Computational notebook: a nanobody against a tautomerase enzyme from Bacteroidota

The binder covers a mostly helical face of the target, continued by two neighbouring loops. The target is a tautomerase enzyme from Bacteroidota, and the chain shown may be only one domain of it. The binder is a nanobody, a single antibody domain that makes most of its contacts through three loops, CDR1, CDR2 and CDR3. Nobody has measured binding here: structures and outcomes alike are computed by a structure prediction model.

Target sequence: MPFVKINLAQNLTEKIKNDISLSVHESLMAHFNVPADDYFHVIHEVRLTDLVYRSGYLNVPHSNNLVFIEITARHGRTVEMKKALYHSIAEKIAARTPVTMDDVFIVLTEVTAENWSFGQGLAQMVL
Starting nanobody sequence: QVQLVESGGGVVQAGGSLRLSCAASGSTSNIDYMAWYRQAPGNVRRLVAAIDWDEGYENYEDSVRGRFTISRDNAENTVSLQMNSLKPEDTAIYYCNVHLFNRETLVSRDSWGQGTQVTVSS

A model of the two together, with the target as the first chain:
Amino acid sequence: MPFVKINLAQNLTEKIKNDISLSVHESLMAHFNVPADDYFHVIHEVRLTDLVYRSGYLNVPHSNNLVFIEITARHGRTVEMKKALYHSIAEKIAARTPVTMDDVFIVLTEVTAENWSFGQGLAQMVL
Amino acid sequence: QVQLVESGGGVVQAGGSLRLSCAASGSTSNIDYMAWYRQAPGNVRRLVAAIDWDEGYENYEDSVRGRFTISRDNAENTVSLQMNSLKPEDTAIYYCNVHLFNRETLVSRDSWGQGTQVTVSS
């Protein structure tokens, strides 16, 4: 049930955007044990002038192809599972698209079961 | 099942060139991308270059950019790595990888070659 937001430049093709989304989901399946049909992704196309960031951070260069990926997931995964997730996402995106590993920027947010409502105004995970 | 056969490794002087080749056979529908990885002694296996099977997007590790060129032959299910201006730091076992991905079922599988040694002497 992870929730994924992907922020990227509006000039990327539909195939590239889809491959980025699928790379995140495939990595969540492999490293967070997410079921294959358990995906909720939003792709935000952004004008280049509205993507504002440094040209690099902690010796990682960032180009105009920088992609910001926000993942909200249930609490409880280990540091090692998280490291494997980040590496898998970046590697798969780089293998499928012109986006390099340097340009895959990920923030993971963990939330407990009571902080999810999937509709109907209910907290389904704590009924 | 997919089988990968690598060839082209060997020993070369610094500044020299080698060309690696890898042919995929067996159940080769749904090839998503092919890639070369390398593993130096005492290190983890790392991506060197990858090529998207559909549109041919190429991506390279920074240390090989401009020296190595990945290419594909979709008809022969073959990926090649042209390695120019070789350095002693390029010494490693090179592994071919194929990533198969069914976009309808979301099922994926990686297959790996047995590896081919590349040794660059000074």

Residues are numbered sequentially along each chain, not by an antibody scheme. On the target, one helical stretch supplies Lys15, Ile16, Asp19, Leu22, His25, Glu26 and Met29, and another supplies Glu91, Lys92, Ala94, Ala95 and Arg96. Loop residues Ala36, Tyr39 and Thr97 to Asp102 complete the surface. Greasy patches therefore lie among charges of both signs. In the starting model, the binder's CDR1 and CDR2 lie over the second helical stretch and the loop after it, while CDR3 reaches the first. Binder Asp32 pairs with target Arg96, Asp52 with Lys15, and Arg103 with Asp19.

1. The first mutant combines Trp53→Tyr in CDR2 with Leu106→Tyr in CDR3, and computed binding goes up. Residue 53 has no steady target contact before or after. At 106, leucine rests only on target Ala36, whereas tyrosine reaches His25, Met29, Ala36 and Tyr39. The broader aromatic ring probably helps, though the two edits are not tested apart. Both carry forward into the best design so far.

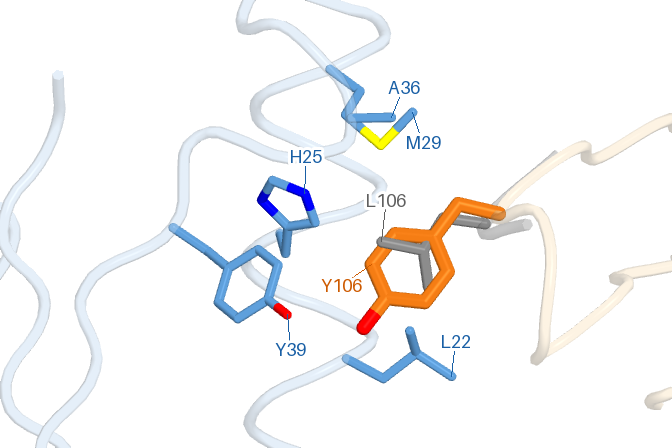
Close-up of Leu106→Tyr, with target residues Leu22, His25, Met29, Ala36 and Tyr39 in blue, the old side chain in gray and the new one in orange. Throughout, dashed lines are the polar contacts of just the one model drawn; the text goes by what most predictions agree on, which may be fewer bonds.

2. Glu58→Ile, in CDR2, leaves computed binding about where it was. Neither the glutamate nor the isoleucine has a steady contact with the target, so swapping a charged side chain for a greasy one changes little at the interface, which likely explains the flat result. The edit is not kept.

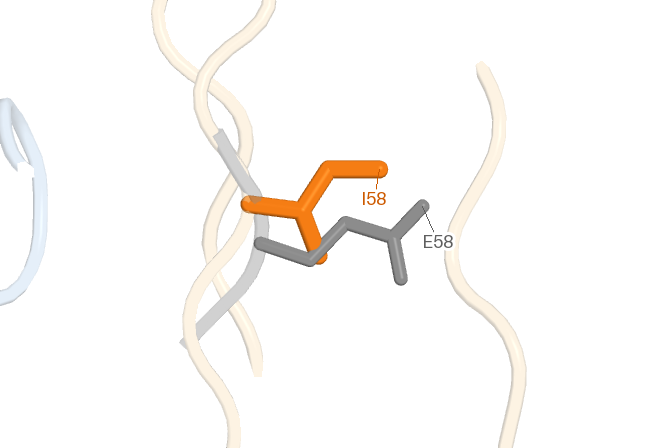
Close-up of Glu58→Ile, where no target residue is close enough to be drawn.

3. With Tyr57→Ser in CDR2, computed binding goes down. The tyrosine lies against target Ile16, Thr97 and Pro98; the serine touches nothing steadily. The whole pose shifts too, and the hydrogen bond from binder Tyr37 to target Glu91 disappears, as does the packing of binder Asp52 on Arg96. Serine is probably too small to fill the space the ring occupied. Tyr57 stays.

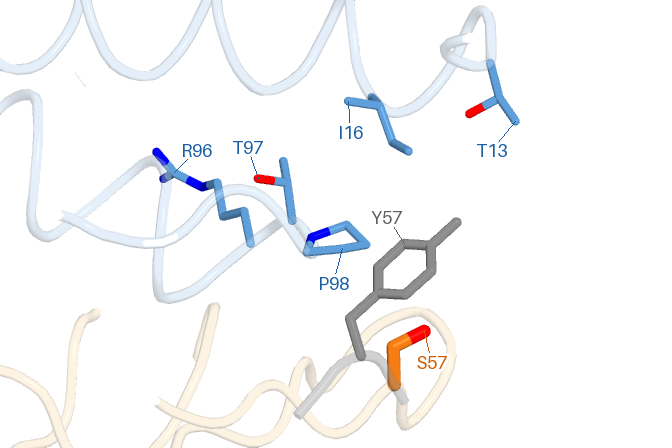
Close-up of Tyr57→Ser, with target residues Thr13, Ile16, Arg96, Thr97 and Pro98 drawn.

4. Asp110→Tyr, late in CDR3, sends computed binding down sharply. In the best design so far, Asp110 makes only slight contact with target Lys92. The mutant has no reliably predicted pose, so its new contacts cannot be read. Tyrosine removes a negative charge near a lysine and adds bulk, and either may matter. The aspartate is retained.

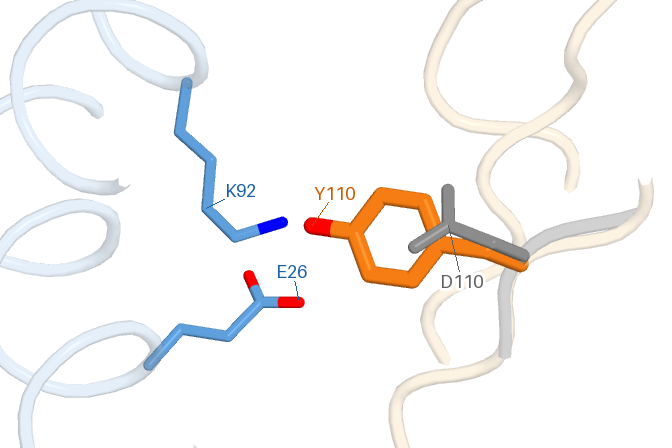
Close-up of Asp110→Tyr, the variant laid onto the earlier design's pose, with target residues Glu26 and Lys92 drawn.

5. A large drop in computed binding also follows Ala50→Glu in CDR2. Ala50 sits directly against target Ala95, one small side chain on another. The model cannot settle on a placement for the glutamate mutant. A longer, charged side chain is probably a poor fit for so tight and greasy a contact. Ala50 remains in the best design so far.

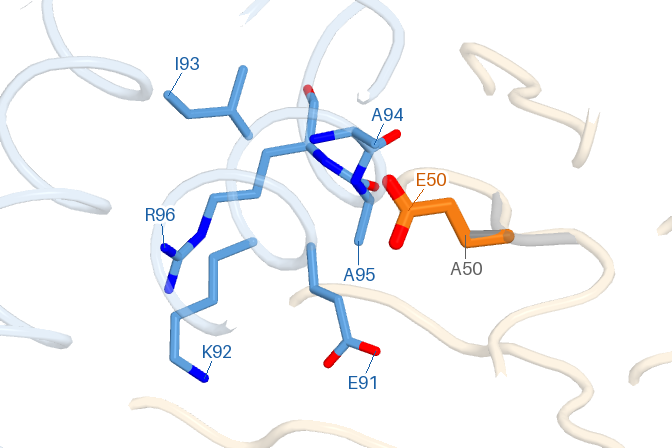
Close-up of Ala50→Glu, the variant laid onto the earlier design's pose, with target residues Glu91, Lys92, Ile93, Ala94, Ala95 and Arg96 drawn.

6. The mutant Asp32→Glu, in CDR1, shows no real change in computed binding. Both acids form a salt bridge with target Arg96. Glutamate also packs against that arginine, but it comes near target Asp19, which has the same charge. Elsewhere, binder Leu47 gains a contact with Glu91 while Asn59 loses its hydrogen bond to the backbone of Val99. The preserved charge pairing may be why little moves. Asp32 is kept.

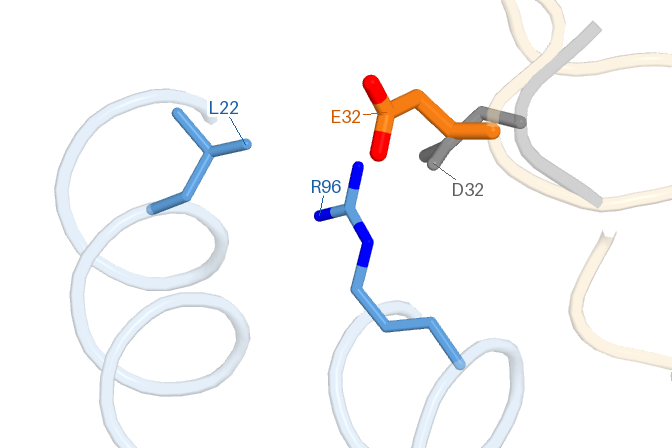
Close-up of Asp32→Glu, with target residues Leu22 and Arg96 drawn.

7. Tyr33→His, also in CDR1, makes computed binding go down by a large margin. Tyr33 lies across target Ala95 and Arg96. For the histidine mutant the predicted placement is too uncertain to interpret. Histidine is aromatic as well, but smaller and more polar, so it probably covers this patch less well. The best design so far keeps its tyrosine.

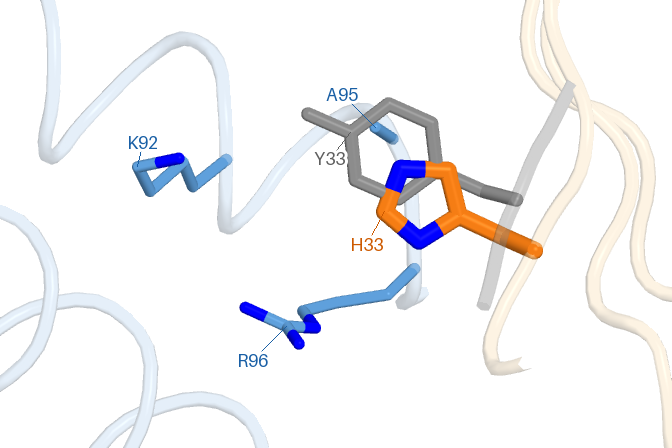
Close-up of Tyr33→His, with target residues Lys92, Ala95 and Arg96 drawn.

8. For Asp54→Glu in CDR2, computed binding goes up. The edit keeps the negative charge and lengthens the side chain by one carbon. Both versions rest on target Lys15, so the local contact hardly differs; the other recorded gain is binder Arg103 packing on Leu22. These contacts do not really explain the improvement. Glu54 joins the best design so far.

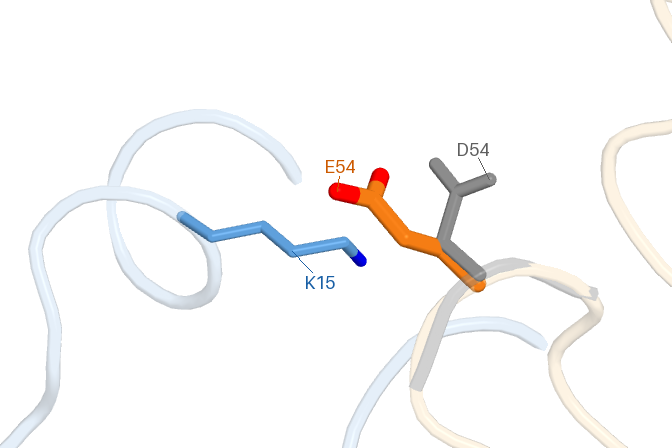
Close-up of Asp54→Glu, with target residue Lys15 drawn.

9. Two CDR3 edits arrive together, Phe101→Tyr and Tyr106→Phe, and computed binding goes down. Tyr101 still packs on target Leu22 but loses Glu26. Phe106 only grazes Met29, Ala36 and Tyr39, where Tyr106 packs firmly and also reaches His25. Binder Arg103 gives up its packing on Leu22. The weaker aromatic contact around 106 may contribute, but the pair cannot be separated. Neither edit is kept.

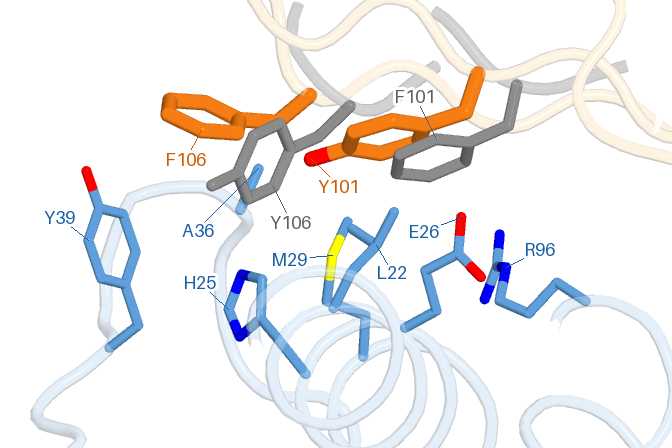
Close-up of Tyr106→Phe and Phe101→Tyr, with target residues Leu22, His25, Glu26, Met29, Ala36, Tyr39 and Arg96 drawn.

10. Glu55→Gln and Tyr57→Leu, both in CDR2, are made together, and computed binding falls steeply. Before the edits, Glu55 packs on target Lys15, and Tyr57 on Ile16, Thr97 and Pro98. Afterwards no dependable pose emerges. The double mutant removes a negative charge beside a lysine and an aromatic ring from a greasy patch; which loss matters more is unknown. Both original residues stay.

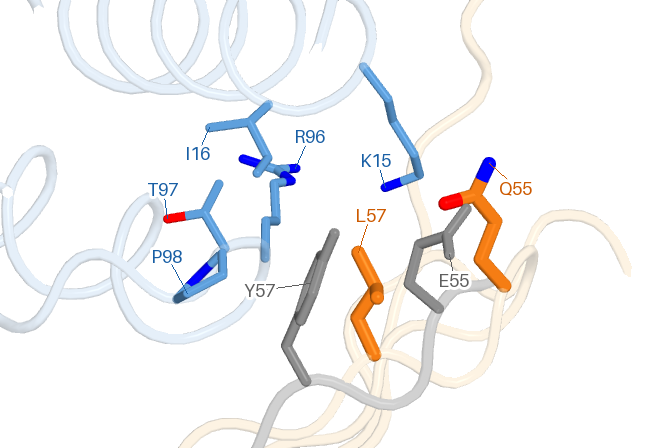
Close-up of Tyr57→Leu and Glu55→Gln, with target residues Lys15, Ile16, Arg96, Thr97 and Pro98 drawn.

11. Position 33 is edited again, now Tyr33→Asp, and computed binding goes down heavily. The tyrosine's packing on target Ala95 and Arg96 has no readable replacement, since the mutant's pose is unreliable. An acid near Arg96 might seem attractive, but aspartate lacks the broad ring, and that loss probably dominates. Tyr33 stays in the best design so far.

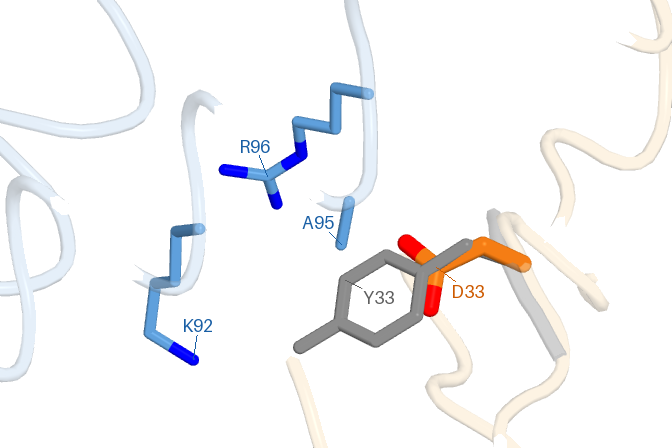
Close-up of Tyr33→Asp, the variant laid onto the earlier design's pose, with target residues Lys92, Ala95 and Arg96 drawn.

12. Tyr33→Phe in CDR1 is paired with Asn59→His in CDR2; computed binding goes down. Phe33 still packs on target Ala95 and Arg96. Asn59, by contrast, holds the backbone of Ala94 and Thr97 through side-chain hydrogen bonds, and His59 has neither, though it packs on Ala94 and Met101. Those lost bonds are a likely contributor, but the loss of tyrosine's hydroxyl at 33 cannot be excluded. Neither edit carries forward.

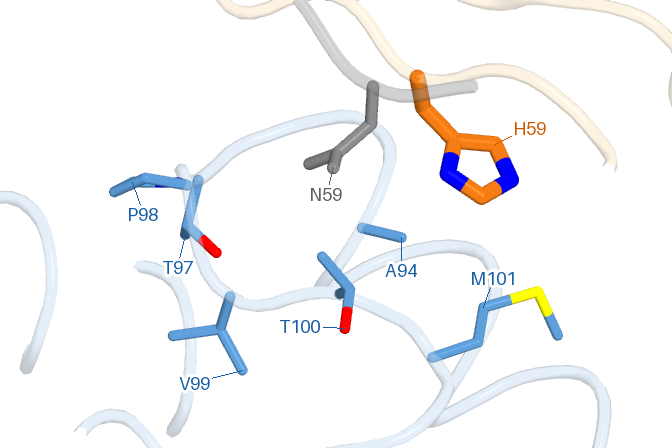
Close-up of Asn59→His, with target residues Ala94, Thr97, Pro98, Val99, Thr100 and Met101 drawn.

13. When CDR2 takes Asp52→Ser, computed binding goes up. This happens although the salt bridge to target Lys15 is lost, along with Glu54's packing on that lysine. Ser52 still packs on Arg96, and its backbone now hydrogen-bonds with the backbone of Ala95. Binder Tyr33 gains packing and a hydrogen bond with Lys92. Removing a negative charge that sat near target Asp19 may also help. Ser52 enters the best design so far.

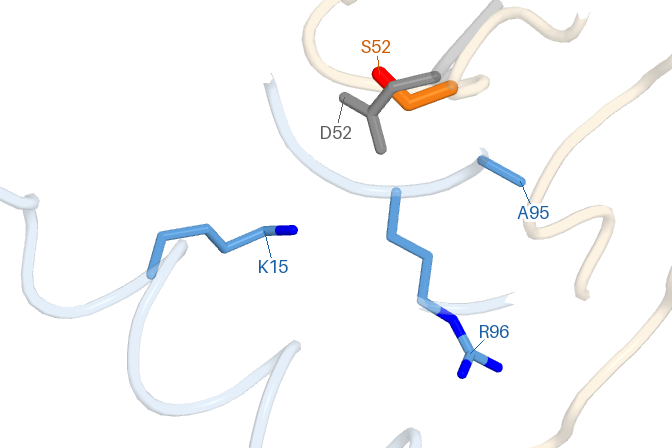
Close-up of Asp52→Ser, with target residues Lys15, Ala95 and Arg96 drawn.

14. Computed binding goes down with Tyr106→Met in CDR3. Tyr106 packs on target His25, Met29, Ala36 and Tyr39; methionine has only faint contact with Leu22, His25 and Met29. Tyr33's packing on Lys92 and Ser52's backbone bond to Ala95 vanish as well. A flexible, greasy chain probably fills this patch less fully than an aromatic ring. Tyr106 is retained.

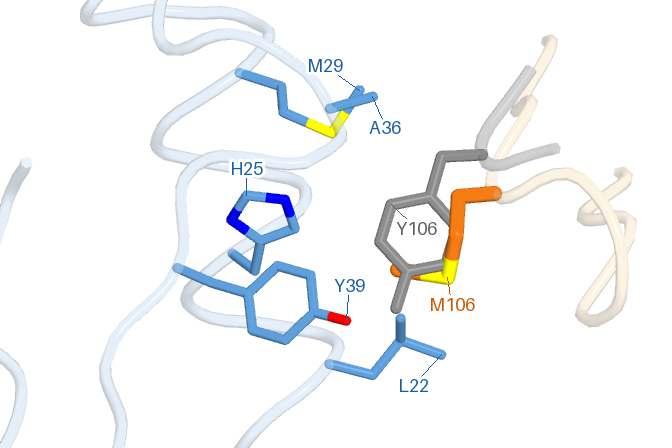
Close-up of Tyr106→Met, with target residues Leu22, His25, Met29, Ala36 and Tyr39 drawn.

15. Arg103→Asp reverses a charge in CDR3, and computed binding goes down. Arg103 forms a salt bridge with target Asp19 and packs on Leu22, despite having Lys15 and Arg96 nearby; Asp103 has no steady contact. Binder Arg46 picks up His87, but Tyr33 loses Lys92 and Tyr37 loses its hydrogen bond to Glu91. An acid cannot replace the attraction to Asp19, a plausible cause of the drop. Arg103 stays.

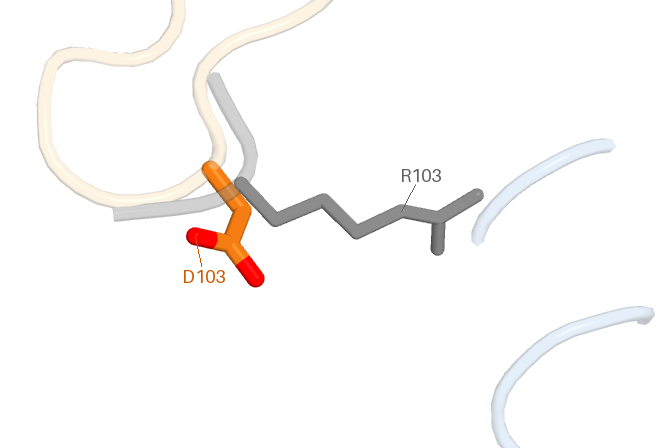
Close-up of Arg103→Asp, the old binder laid onto the new pose, where no target residue is close enough to be drawn.

16. Asn59→Leu, in CDR2, brings computed binding down severely. The asparagine's side chain hydrogen-bonds to the backbone of target Ala94 and Thr97 and packs on Ala94 and Thr100. Leucine is similar in size but cannot make those bonds, which probably accounts for much of the loss. The mutant's pose is too uncertain to show what replaces them. Asn59 is kept.

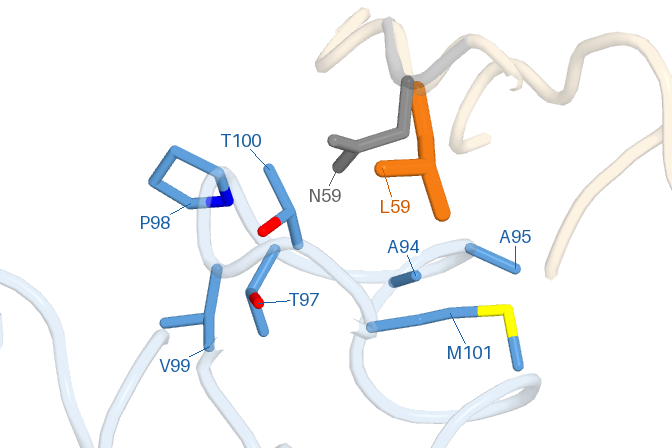
Close-up of Asn59→Leu, the variant laid onto the earlier design's pose, with target residues Ala94, Ala95, Thr97, Pro98, Val99, Thr100 and Met101 drawn.

The overall best is therefore the mutant from paragraph 13, carrying Asp52→Ser, Trp53→Tyr, Asp54→Glu and Leu106→Tyr. Its computed binding is far above the start's, with moderate confidence in the predicted interface.

Final nanobody sequence: QVQLVESGGGVVQAGGSLRLSCAASGSTSNIDYMAWYRQAPGNVRRLVAAISYEEGYENYEDSVRGRFTISRDNAENTVSLQMNSLKPEDTAIYYCNVHLFNRETYVSRDSWGQGTQVTVSS

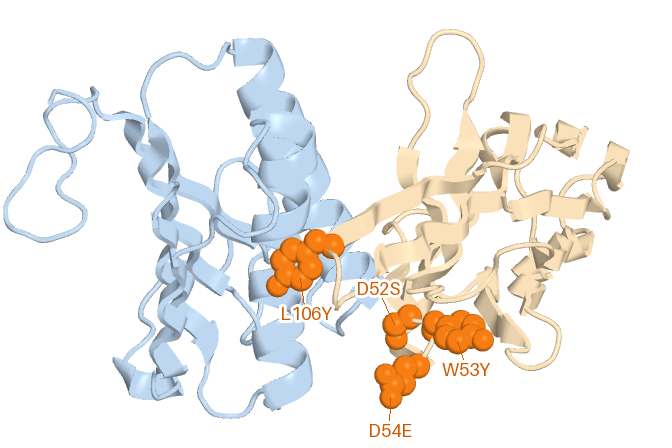
The whole final complex, target in pale blue and binder in pale orange, with the side chains that differ from the start as orange spheres.

What this target wants, as far as the predictions favor anything, is aromatic packing framed by well-placed polar groups. At binder position 33, they favor tyrosine over Ala95 and Arg96; histidine and aspartate fare much worse, while phenylalanine is tested only alongside another edit. Tyrosine is also favored at 57, against Ile16, Thr97 and Pro98, and at 106, in the patch formed by His25, Met29, Ala36 and Tyr39. The first gain at 106 came with a change at 53, but the methionine edit alone supports keeping the ring.

Position 59 calls for a side chain that can hydrogen-bond to the target's backbone, as asparagine does. Position 50 should stay small against Ala95. Arginine suits 103, facing Asp19, and an acid suits 32, facing Arg96, where aspartate and glutamate do equally well. At 52, serine is favored over aspartate, so a salt bridge is not always worth keeping when a like charge lies close by. Glutamate is preferred at 54 for reasons the contacts leave unclear, and position 58 appears tolerant.

The predictions advise against bulk or charge at 50, a greasy side chain at 59, an acid at 103, and tyrosine in place of Asp110.